Minibinder variants against an endonuclease/exonuclease/phosphatase domain protein

The target is an endonuclease/exonuclease/phosphatase domain-containing protein from Desulfuromonadales.

Target sequence: MISIRLMTYNINGCRGNDGVCDPQRIADIIEDQAPDIVALQHVNASRDVDHLNLLAEKLGMRSYGHSREDANAFLSYYPLSGVREYSLGKDGVCQKADLDKDGQKIHIFNVRLTTRAAERREQIKTLLGPELLSSRDICCPVLLLGDFADNWIGAGNLTLKFMLQGAGRPSFWGGTFPAHFPVFNRDRAYVQGEVRILDSKVIRSKRCRQAALHLPLILTVRMADPRIYLRQKEPIKAARPMEVAHS

Starting binder, 92 residues: DDYFDYYDDDDDDDDPRRYRRRRRRYRRRFRAILRYFKKNKKLAKKLSKSDRQRVAFVKRLARRYLFGDAIDKSDVFDSFRVLRRKIRRLKR

Predicted starting complex, target first:
Amino acid sequence: MISIRLMTYNINGCRGNDGVCDPQRIADIIEDQAPDIVALQHVNASRDVDHLNLLAEKLGMRSYGHSREDANAFLSYYPLSGVREYSLGKDGVCQKADLDKDGQKIHIFNVRLTTRAAERREQIKTLLGPELLSSRDICCPVLLLGDFADNWIGAGNLTLKFMLQGAGRPSFWGGTFPAHFPVFNRDRAYVQGEVRILDSKVIRSKRCRQAALHLPLILTVRMADPRIYLRQKEPIKAARPMEVAHS
Amino acid sequence: DDYFDYYDDDDDDDDPRRYRRRRRRYRRRFRAILRYFKKNKKLAKKLSKSDRQRVAFVKRLARRYLFGDAIDKSDVFDSFRVLRRKIRRLKR
């Protein structure tokens, strides 16, 4: 069964809390985590700076996305297909890509939602609507990840958990935002269909706290193994009735 | 508890200490591979595009092993040997 390691990372145009724009430290952070696929938000600081291409070259990864400053993008060691960007209204963006790994198919959605609650609610309705998650083109499991702008207890998360299988919480309770004092888990993931998030982890190193305004979230994702029932060990016979031994 | 002197002999199939020793040896090897590419960063940049992508592959899988993931170790070691040979030729 196939296991995929993904990162979602809002990199703030490679500008950190120190005011420094340094794509090399972003590349180093990504490289050290060894993801197969990276979903990036807010990749370029301006349309005159192609940080996406620079990161792809530094990492030896394929890139998918636009050069403009508010675009989402993917970096991937695997070829992705069907890559397309959708506006969610206002500054909300959704990017869809398809992965076929040895016949196992998954739709990957990379989102960045607005911080304004009323507009975010409309963006989530569009995301769940017939152009995206309710589309007839949805024919395999779904992984939805990115910057959802609210905390995990917010109305957006509750709606998405109801409609989709909720993502596991980060391994730390660690928020992802702001990077220097992370109390909000704005960066999250959700799944639908025969796919599971096996593990999630927020990376809280000193470098990550400095390099961008969000911390990266790492996910280990596996498509459901048709032999799940074979993976469970048969009960050890020692687990039979707990009879006290006579002394 | 650091007195595990048993070595990687195939005679002890179910020995947890043998498993831990083997795991430590592989972890050292993969760390050494990562150090090699760090030390030779400038020469590795002179490789062809496909060879640079293979360097990224080797480094990625070495890191995945250090995270506890299963990998195809022979593919990584084979790729490393080829890449090291090419980097040595660039030193000439």
């Amino acid at each position: 069964m196939i296991s995929i390691r993904l990162m979602t990372y809002n990199i703030n145009g490679c500008r950190g809390n120190d005011g420094v724009c340094d794509p090399q430290r972003i590349a180093d952070i990504i490289e050290d985590q060894a993801p197969d696929i990276v979903a990036l938000q807010h990749v370029n600081a301006s349309r005159d700076v192609d940080h996406l291409n620079l990161l792809a070259e530094k990492l030896g990864m394929r890139s998918y996305g636009h050069s403009r400053e508010d675009a989402n993008a993917f970096l991937s060691y695997y070829p992705l297909s069907g890559v397309r960007e959708y506006s969610l209204g206002k500054d909300g963006v959704c990017q869809k890509a398809d992965l076929d790994k040895d016949g196992q198919k998954i739709h990957i959605f990379n989102v960045r939602l607005t911080t304004r609650a009323a507009e975010r609610r409309e963006q989530i309705k569009t995301l769940l609507g017939p152009e995206l998650l309710s589309s007839r083109d949805i024919c395999c499991p779904v992984l939805l990840l990115g910057d959802f702008a609210d905390n995990w207890i917010g109305a957006g998360n509750l709606t998405l958990k109801f409609m989709l299988q909720g993502a596991g919480r980060p391994s730390f309770w660690g928020g992802t935002f702001p990077a220097h004092f992370p109390v909000f888990n704005r960066d999250r993931a959700y799944v639908q269909g025969e796919v599971r998030i096996l593990d999630s982890k927020v990376i809280r190193s000193k470098r990550c706290r400095q390099a961008a305004l969000h911390l990266p979230l790492i996910l280990t994702v596996r498509m459901a193994d048709p032999r799940i029932y074979l993976r469970q060990k048969e009960p050890i016979k020692a687990a039979r009735p707990m009879e006290v031994a006579h002394s | 508890d650091d007195y595990f002197d048993y070595y990687d002999d195939d005679d002890d199939d179910d020995d947890p200490r043998r498993y831990r020793r083997r795991r430590r040896r592989y972890r050292r090897r993969f760390r050494a591979i990562l150090r090699y590419f760090k030390k030779n960063k400038k020469l590795a940049k002179k490789l062809s595009k496909s060879d640079r992508q293979r360097v990224a592959f080797v480094k990625r899988l070495a890191r995945r092993y250090l995270f506890g993931d299963a990998i195809d170790k022979s593919d990584v070691f084979d790729s490393f040997r080829v890449l090291r040979r090419k980097i040595r030729r660039l030193k000439r």

Every structure and every effect on binding described here is computed, and none has been checked in an experiment.

The first variant carries the mutation F30A. F30 sits on the binder's helix 2 and has no steady contact with the target in the starting design, which serves as the first template. Verdict for this variant: predicted to be destabilizing for binding, so F30 stays. The model no longer settles on a dependable placement for the binder. Since F30 does not touch the target, the loss may come from within the binder, where alanine offers much less hydrophobic surface, but the contacts do not show this.

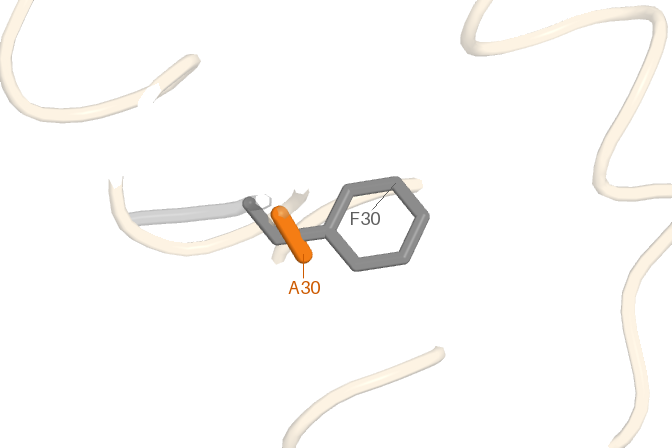
Close-up of F30A, with the old side chain in gray and the new one in orange; no target residue is close enough to be drawn. Here and below, any dashes link polar atoms that lie close in one sampled model; the text goes by what most predictions agree on, which may be fewer bonds.

The next variant carries R64G. R64, on the binder's helix 3, forms a salt bridge with the target's D36 and lies against the target's R5 and A34, with its positive charge near that of R5. Applied to this binder, R64G is predicted to be strongly detrimental to binding the target, and the template keeps R64. The binding pose is no longer reliable. Glycine has no side chain to reach D36, so the lost salt bridge probably outweighs any relief from the like charge at R5.

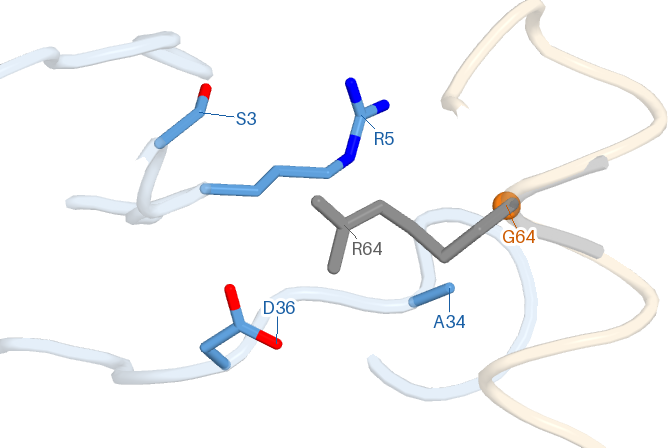
Close-up of R64G, laid onto the earlier design's pose, with the target's S3, R5, A34 and D36.

Next comes F57R, also on helix 3. F57 makes no steady contact with the target. If we introduce F57R, what we will see, according to the model, is tighter binding, by a clear margin. The template now carries R57. The new arginine has no steady target contact either, so the contacts do not explain the gain. One possibility is that a positive charge suits a target surface that displays acidic residues such as E31, D32 and D36.

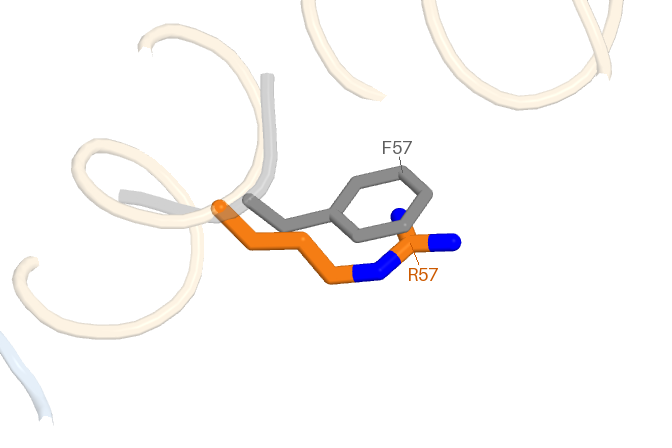
Close-up of F57R; no target residue is close enough to be drawn.

The next variant carries R60H. R60, one helical turn before R64, packs against the target's A34 and Y77 and forms a salt bridge with D36. The R60H variant's predicted binding to the target roughly parallels the template's, so R60 stays. H60 still touches A34 and Y77, adds contact with P35, and replaces the salt bridge with a hydrogen bond to D36. Elsewhere, the binder's F67 gains contact with A34, R63 loses its salt bridge and packing with D32, and R64 moves away from the like charge of R5. These gains and losses may simply offset each other.

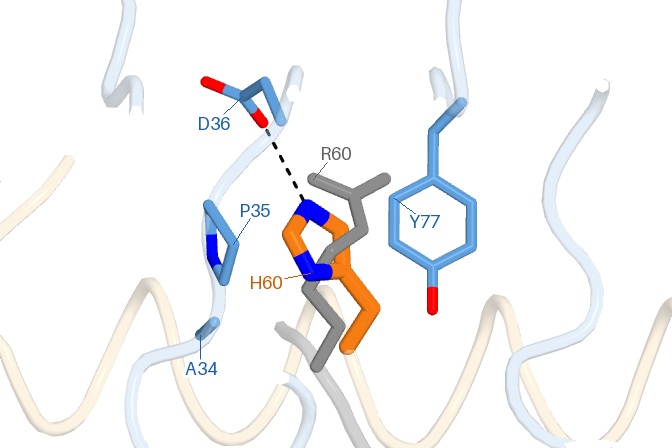
Close-up of R60H, with the target's A34, P35, D36 and Y77.

The next mutation is K91R, on helix 4 near the end of the binder. K91 has no steady contact with the target. Verdict for this variant: predicted to be about neutral for binding, and K91 stays. R91 does not reach the target either. One positive side chain replaces another away from the interface, so little change is a reasonable result.

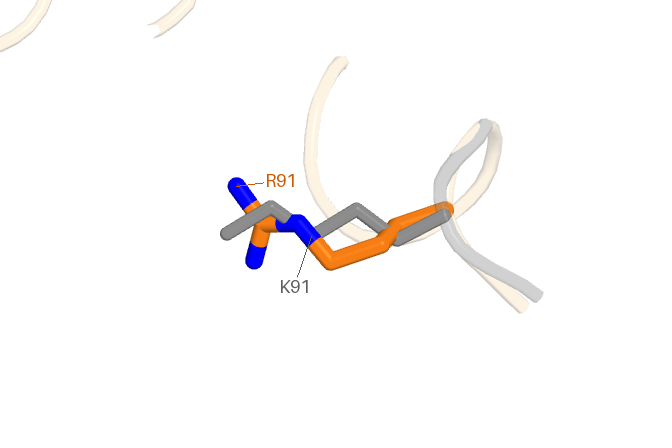
Close-up of K91R; no target residue is close enough to be drawn.

The next variant carries R60Q. As before, R60 in the template packs on the target's A34 and Y77 and pairs with D36. Applied to this binder, R60Q is predicted to be highly beneficial for binding the target, and Q60 joins R57 in the template. Q60 keeps the packing on A34 and Y77, and its side chain hydrogen-bonds to D36 and to the backbone of A34 and P35. Around it, R57 now forms a salt bridge with D36, R64 hydrogen-bonds to the backbone of S3 and is clear of R5's like charge, and Q53 packs on G60. R63 gives up its contacts with D32. A likely reason is that glutamine, polar but uncharged, suits the exposed backbone here and leaves D36 available to the neighboring arginines.

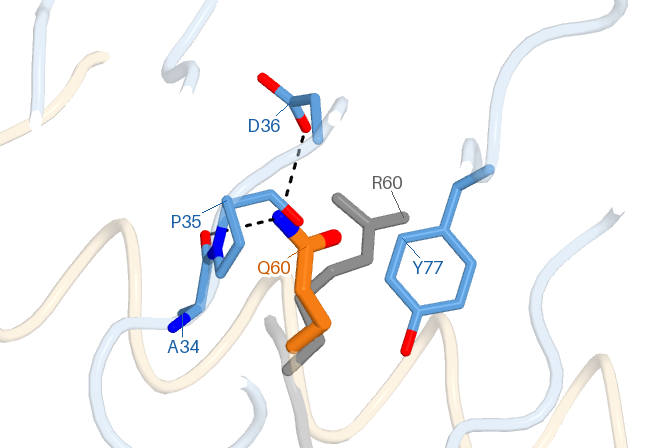
Close-up of R60Q, with the target's A34, P35, D36 and Y77.

Next comes Q60F, at the same position. Q60 now holds the hydrogen bonds to D36 and to the backbone of A34 and P35, along with the packing on A34 and Y77. If we introduce Q60F, what we will see in the model is much looser binding, so Q60 stays. No trustworthy pose remains from which to read new contacts. Phenylalanine is aromatic and could in principle suit Y77, but its side chain cannot replace the hydrogen bonds, which probably matter more.

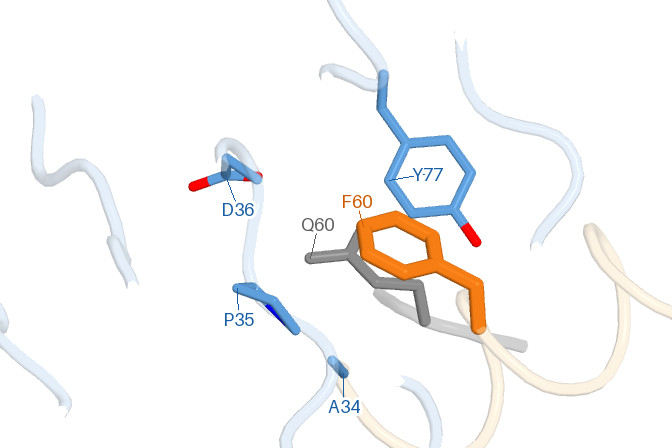
Close-up of Q60F, with the target's A34, P35, D36 and Y77.

The next variant carries D75G, in the loop after helix 3. D75 makes no steady contact with the target. The D75G variant's predicted binding to the target clearly outperforms the template's, and G75 is carried forward with R57 and Q60. G75 does not touch the target either. The change appears at A70, earlier in the same loop, whose backbone now hydrogen-bonds to both the backbone and the side chain of the target's S3, while F67 loses its contact with A34. Glycine's small size and flexibility may let the loop settle closer, though this link is only an inference.

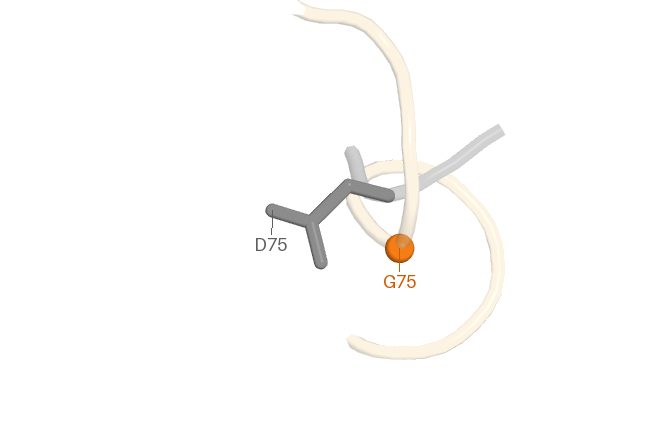
Close-up of D75G; no target residue is close enough to be drawn.

The next mutation is Q53H, near the start of helix 3. Q53 packs on the target's G60. Verdict for this variant: predicted to be roughly neutral for binding, and Q53 stays. H53 packs on G60 just as glutamine does. Both side chains are polar and of moderate size, and G60 has no side chain to tell them apart.

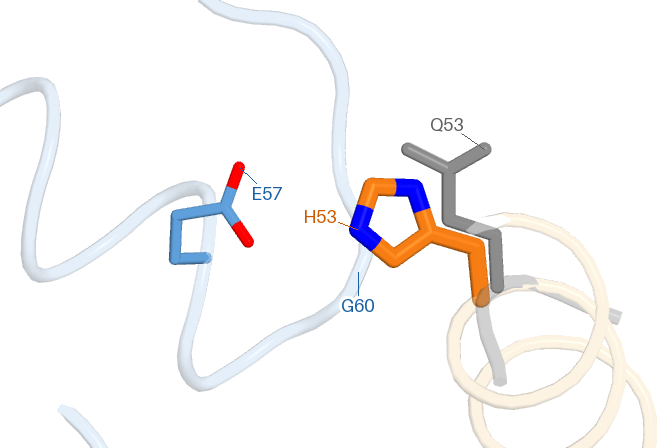
Close-up of Q53H, with the target's E57 and G60.

The next variant carries F67W, near the end of helix 3. F67 packs on the target's R5 and Q33. Applied to this binder, F67W is predicted to be about neutral for binding the target, so F67 stays. W67 keeps both contacts and adds A34, as a larger aromatic ring might. Nearby, A56 gains contact with Y77, but R63 loses its salt bridge with E31 and its packing on E31 and A34, taking up packing on D32 and a hydrogen bond to D32's backbone instead. The extra surface may be paid for by that lost salt bridge.

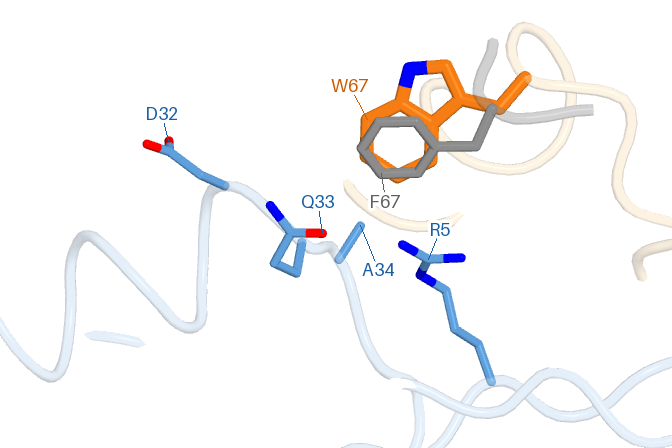
Close-up of F67W, with the target's R5, D32, Q33 and A34.

Next comes R64N. In the current template, R64 forms a salt bridge with the target's D36, hydrogen-bonds to both the backbone and the side chain of S3, and packs on R5, A34 and D36. If we introduce R64N, what we will see in the model is far looser binding, and R64 stays. The binder loses its well-defined pose. Asparagine can still hydrogen-bond, but it is shorter and uncharged, so it probably cannot cover both S3 and D36.

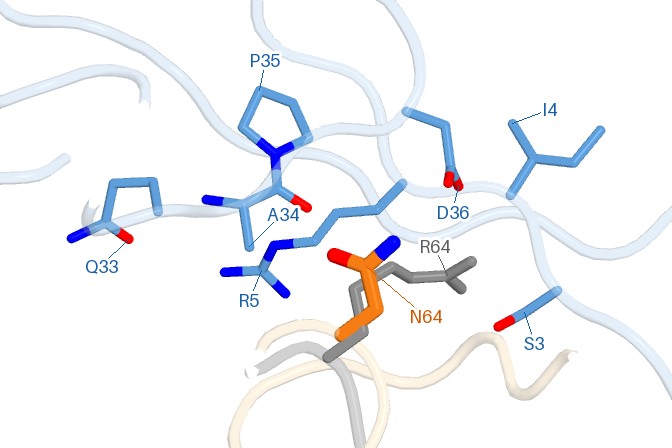
Close-up of R64N, laid onto the earlier design's pose, with the target's S3, I4, R5, Q33, A34, P35 and D36.

The next variant carries R64L, replacing the same arginine and its contacts with S3, R5, A34 and D36. The R64L variant's predicted binding to the target falls far short of the template's, so R64 stays. The model cannot place this binder with confidence. Leucine might still pack on A34, but it offers neither a charge for D36 nor a hydrogen bond for S3.

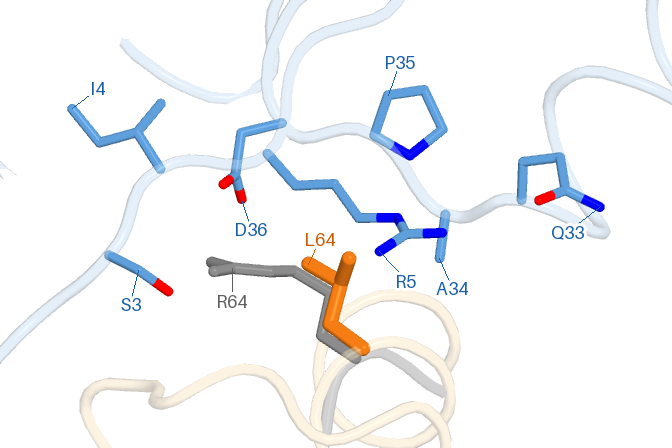
Close-up of R64L, laid onto the earlier design's pose, with the target's S3, I4, R5, Q33, A34, P35 and D36.

The next mutation is R57Y. R57 forms a salt bridge with the target's D36 and packs on Y77. Verdict for this variant: predicted to be strongly destabilizing for binding, and R57 stays. Y57 still packs on Y77, but the salt bridge is gone and the whole pose shifts, with R63 now touching D32. Aromatic contact with Y77 apparently does not make up for the missing positive charge.

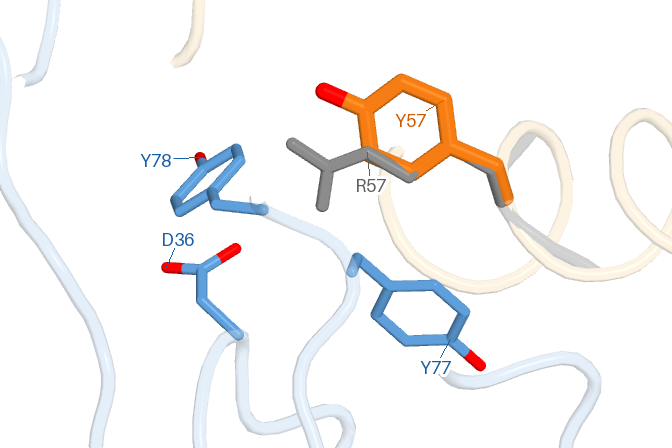
Close-up of R57Y, with the target's D36, Y77 and Y78.

The next variant carries R63E. R63 forms a salt bridge with the target's E31 and packs on E31 and A34. Applied to this binder, R63E is predicted to be severely detrimental to binding the target, so R63 stays. No dependable pose survives. Glutamate puts a negative charge beside E31 and D32, where repulsion is the likely result.

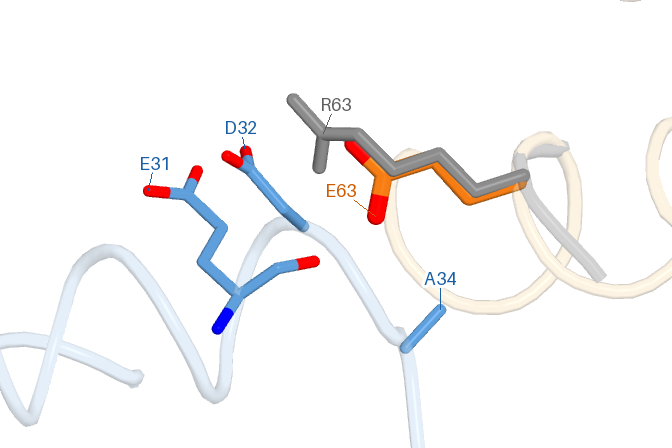
Close-up of R63E, laid onto the earlier design's pose, with the target's E31, D32 and A34.

The next variant carries Q60L. Q60 hydrogen-bonds to D36 and to the backbone of A34 and P35, and packs on A34 and Y77. If we introduce Q60L, what we will see in the model is much looser binding, and Q60 stays. The pose becomes unreliable here too. Leucine is close to glutamine in size but nonpolar, which points to the lost hydrogen bonds as the likely cause.

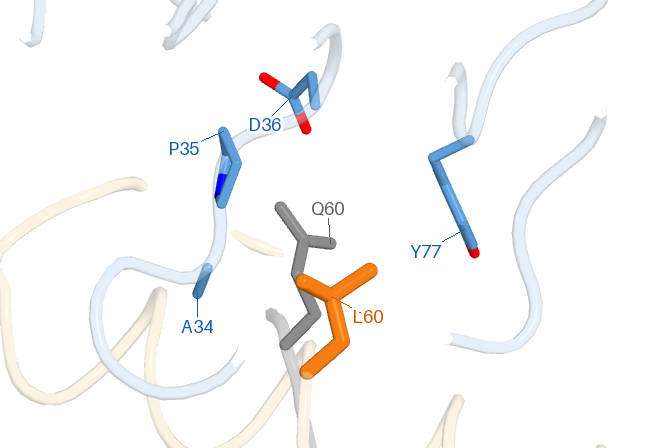
Close-up of Q60L, with the target's A34, P35, D36 and Y77.

The best design overall is therefore the starting binder with F57R, R60Q and D75G, and its predicted binding is far better than the start's.

Final binder: DDYFDYYDDDDDDDDPRRYRRRRRRYRRRFRAILRYFKKNKKLAKKLSKSDRQRVARVKQLARRYLFGDAIDKSGVFDSFRVLRRKIRRLKR

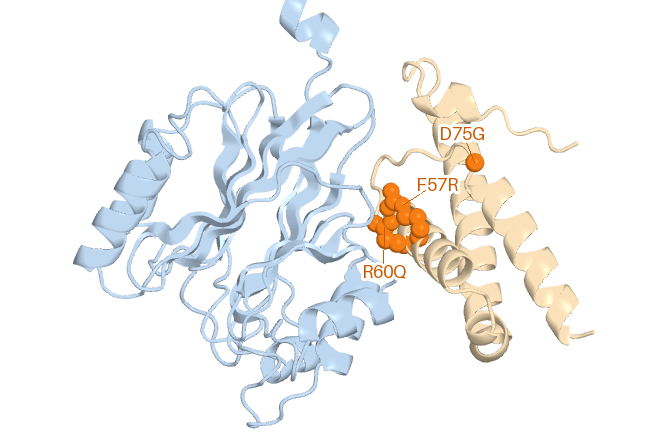
The whole final complex, with the target in pale blue, the binder in pale orange, and the side chains that differ from the start as orange spheres.

For this target, the predictions favor a binder helix that sets long, positively charged side chains against the acidic stretch E31, D32 and D36. Position 64 calls for arginine: glycine, asparagine and leucine all fare far worse. Position 63 also favors a positive charge, and glutamate there is to be avoided. At position 57, arginine is favored over both aromatics, phenylalanine and tyrosine. Position 60 favors glutamine, which is polar, uncharged and able to hydrogen-bond to D36 and the backbone beside it; arginine and histidine are tolerated less well, and phenylalanine and leucine are best avoided. Position 67 takes a large aromatic, either phenylalanine or tryptophan, against R5 and Q33, and position 53 accepts glutamine or histidine beside G60.

Positions without target contacts still matter. F30 is worth keeping, and glycine at 75 is favored, perhaps because it helps the loop bring A70 to S3. Some contacts in the final model remain untested by mutation: K59 with E31 and D69 with R5 look favorable, while D72 lies near the like charge of D102 and may be worth changing.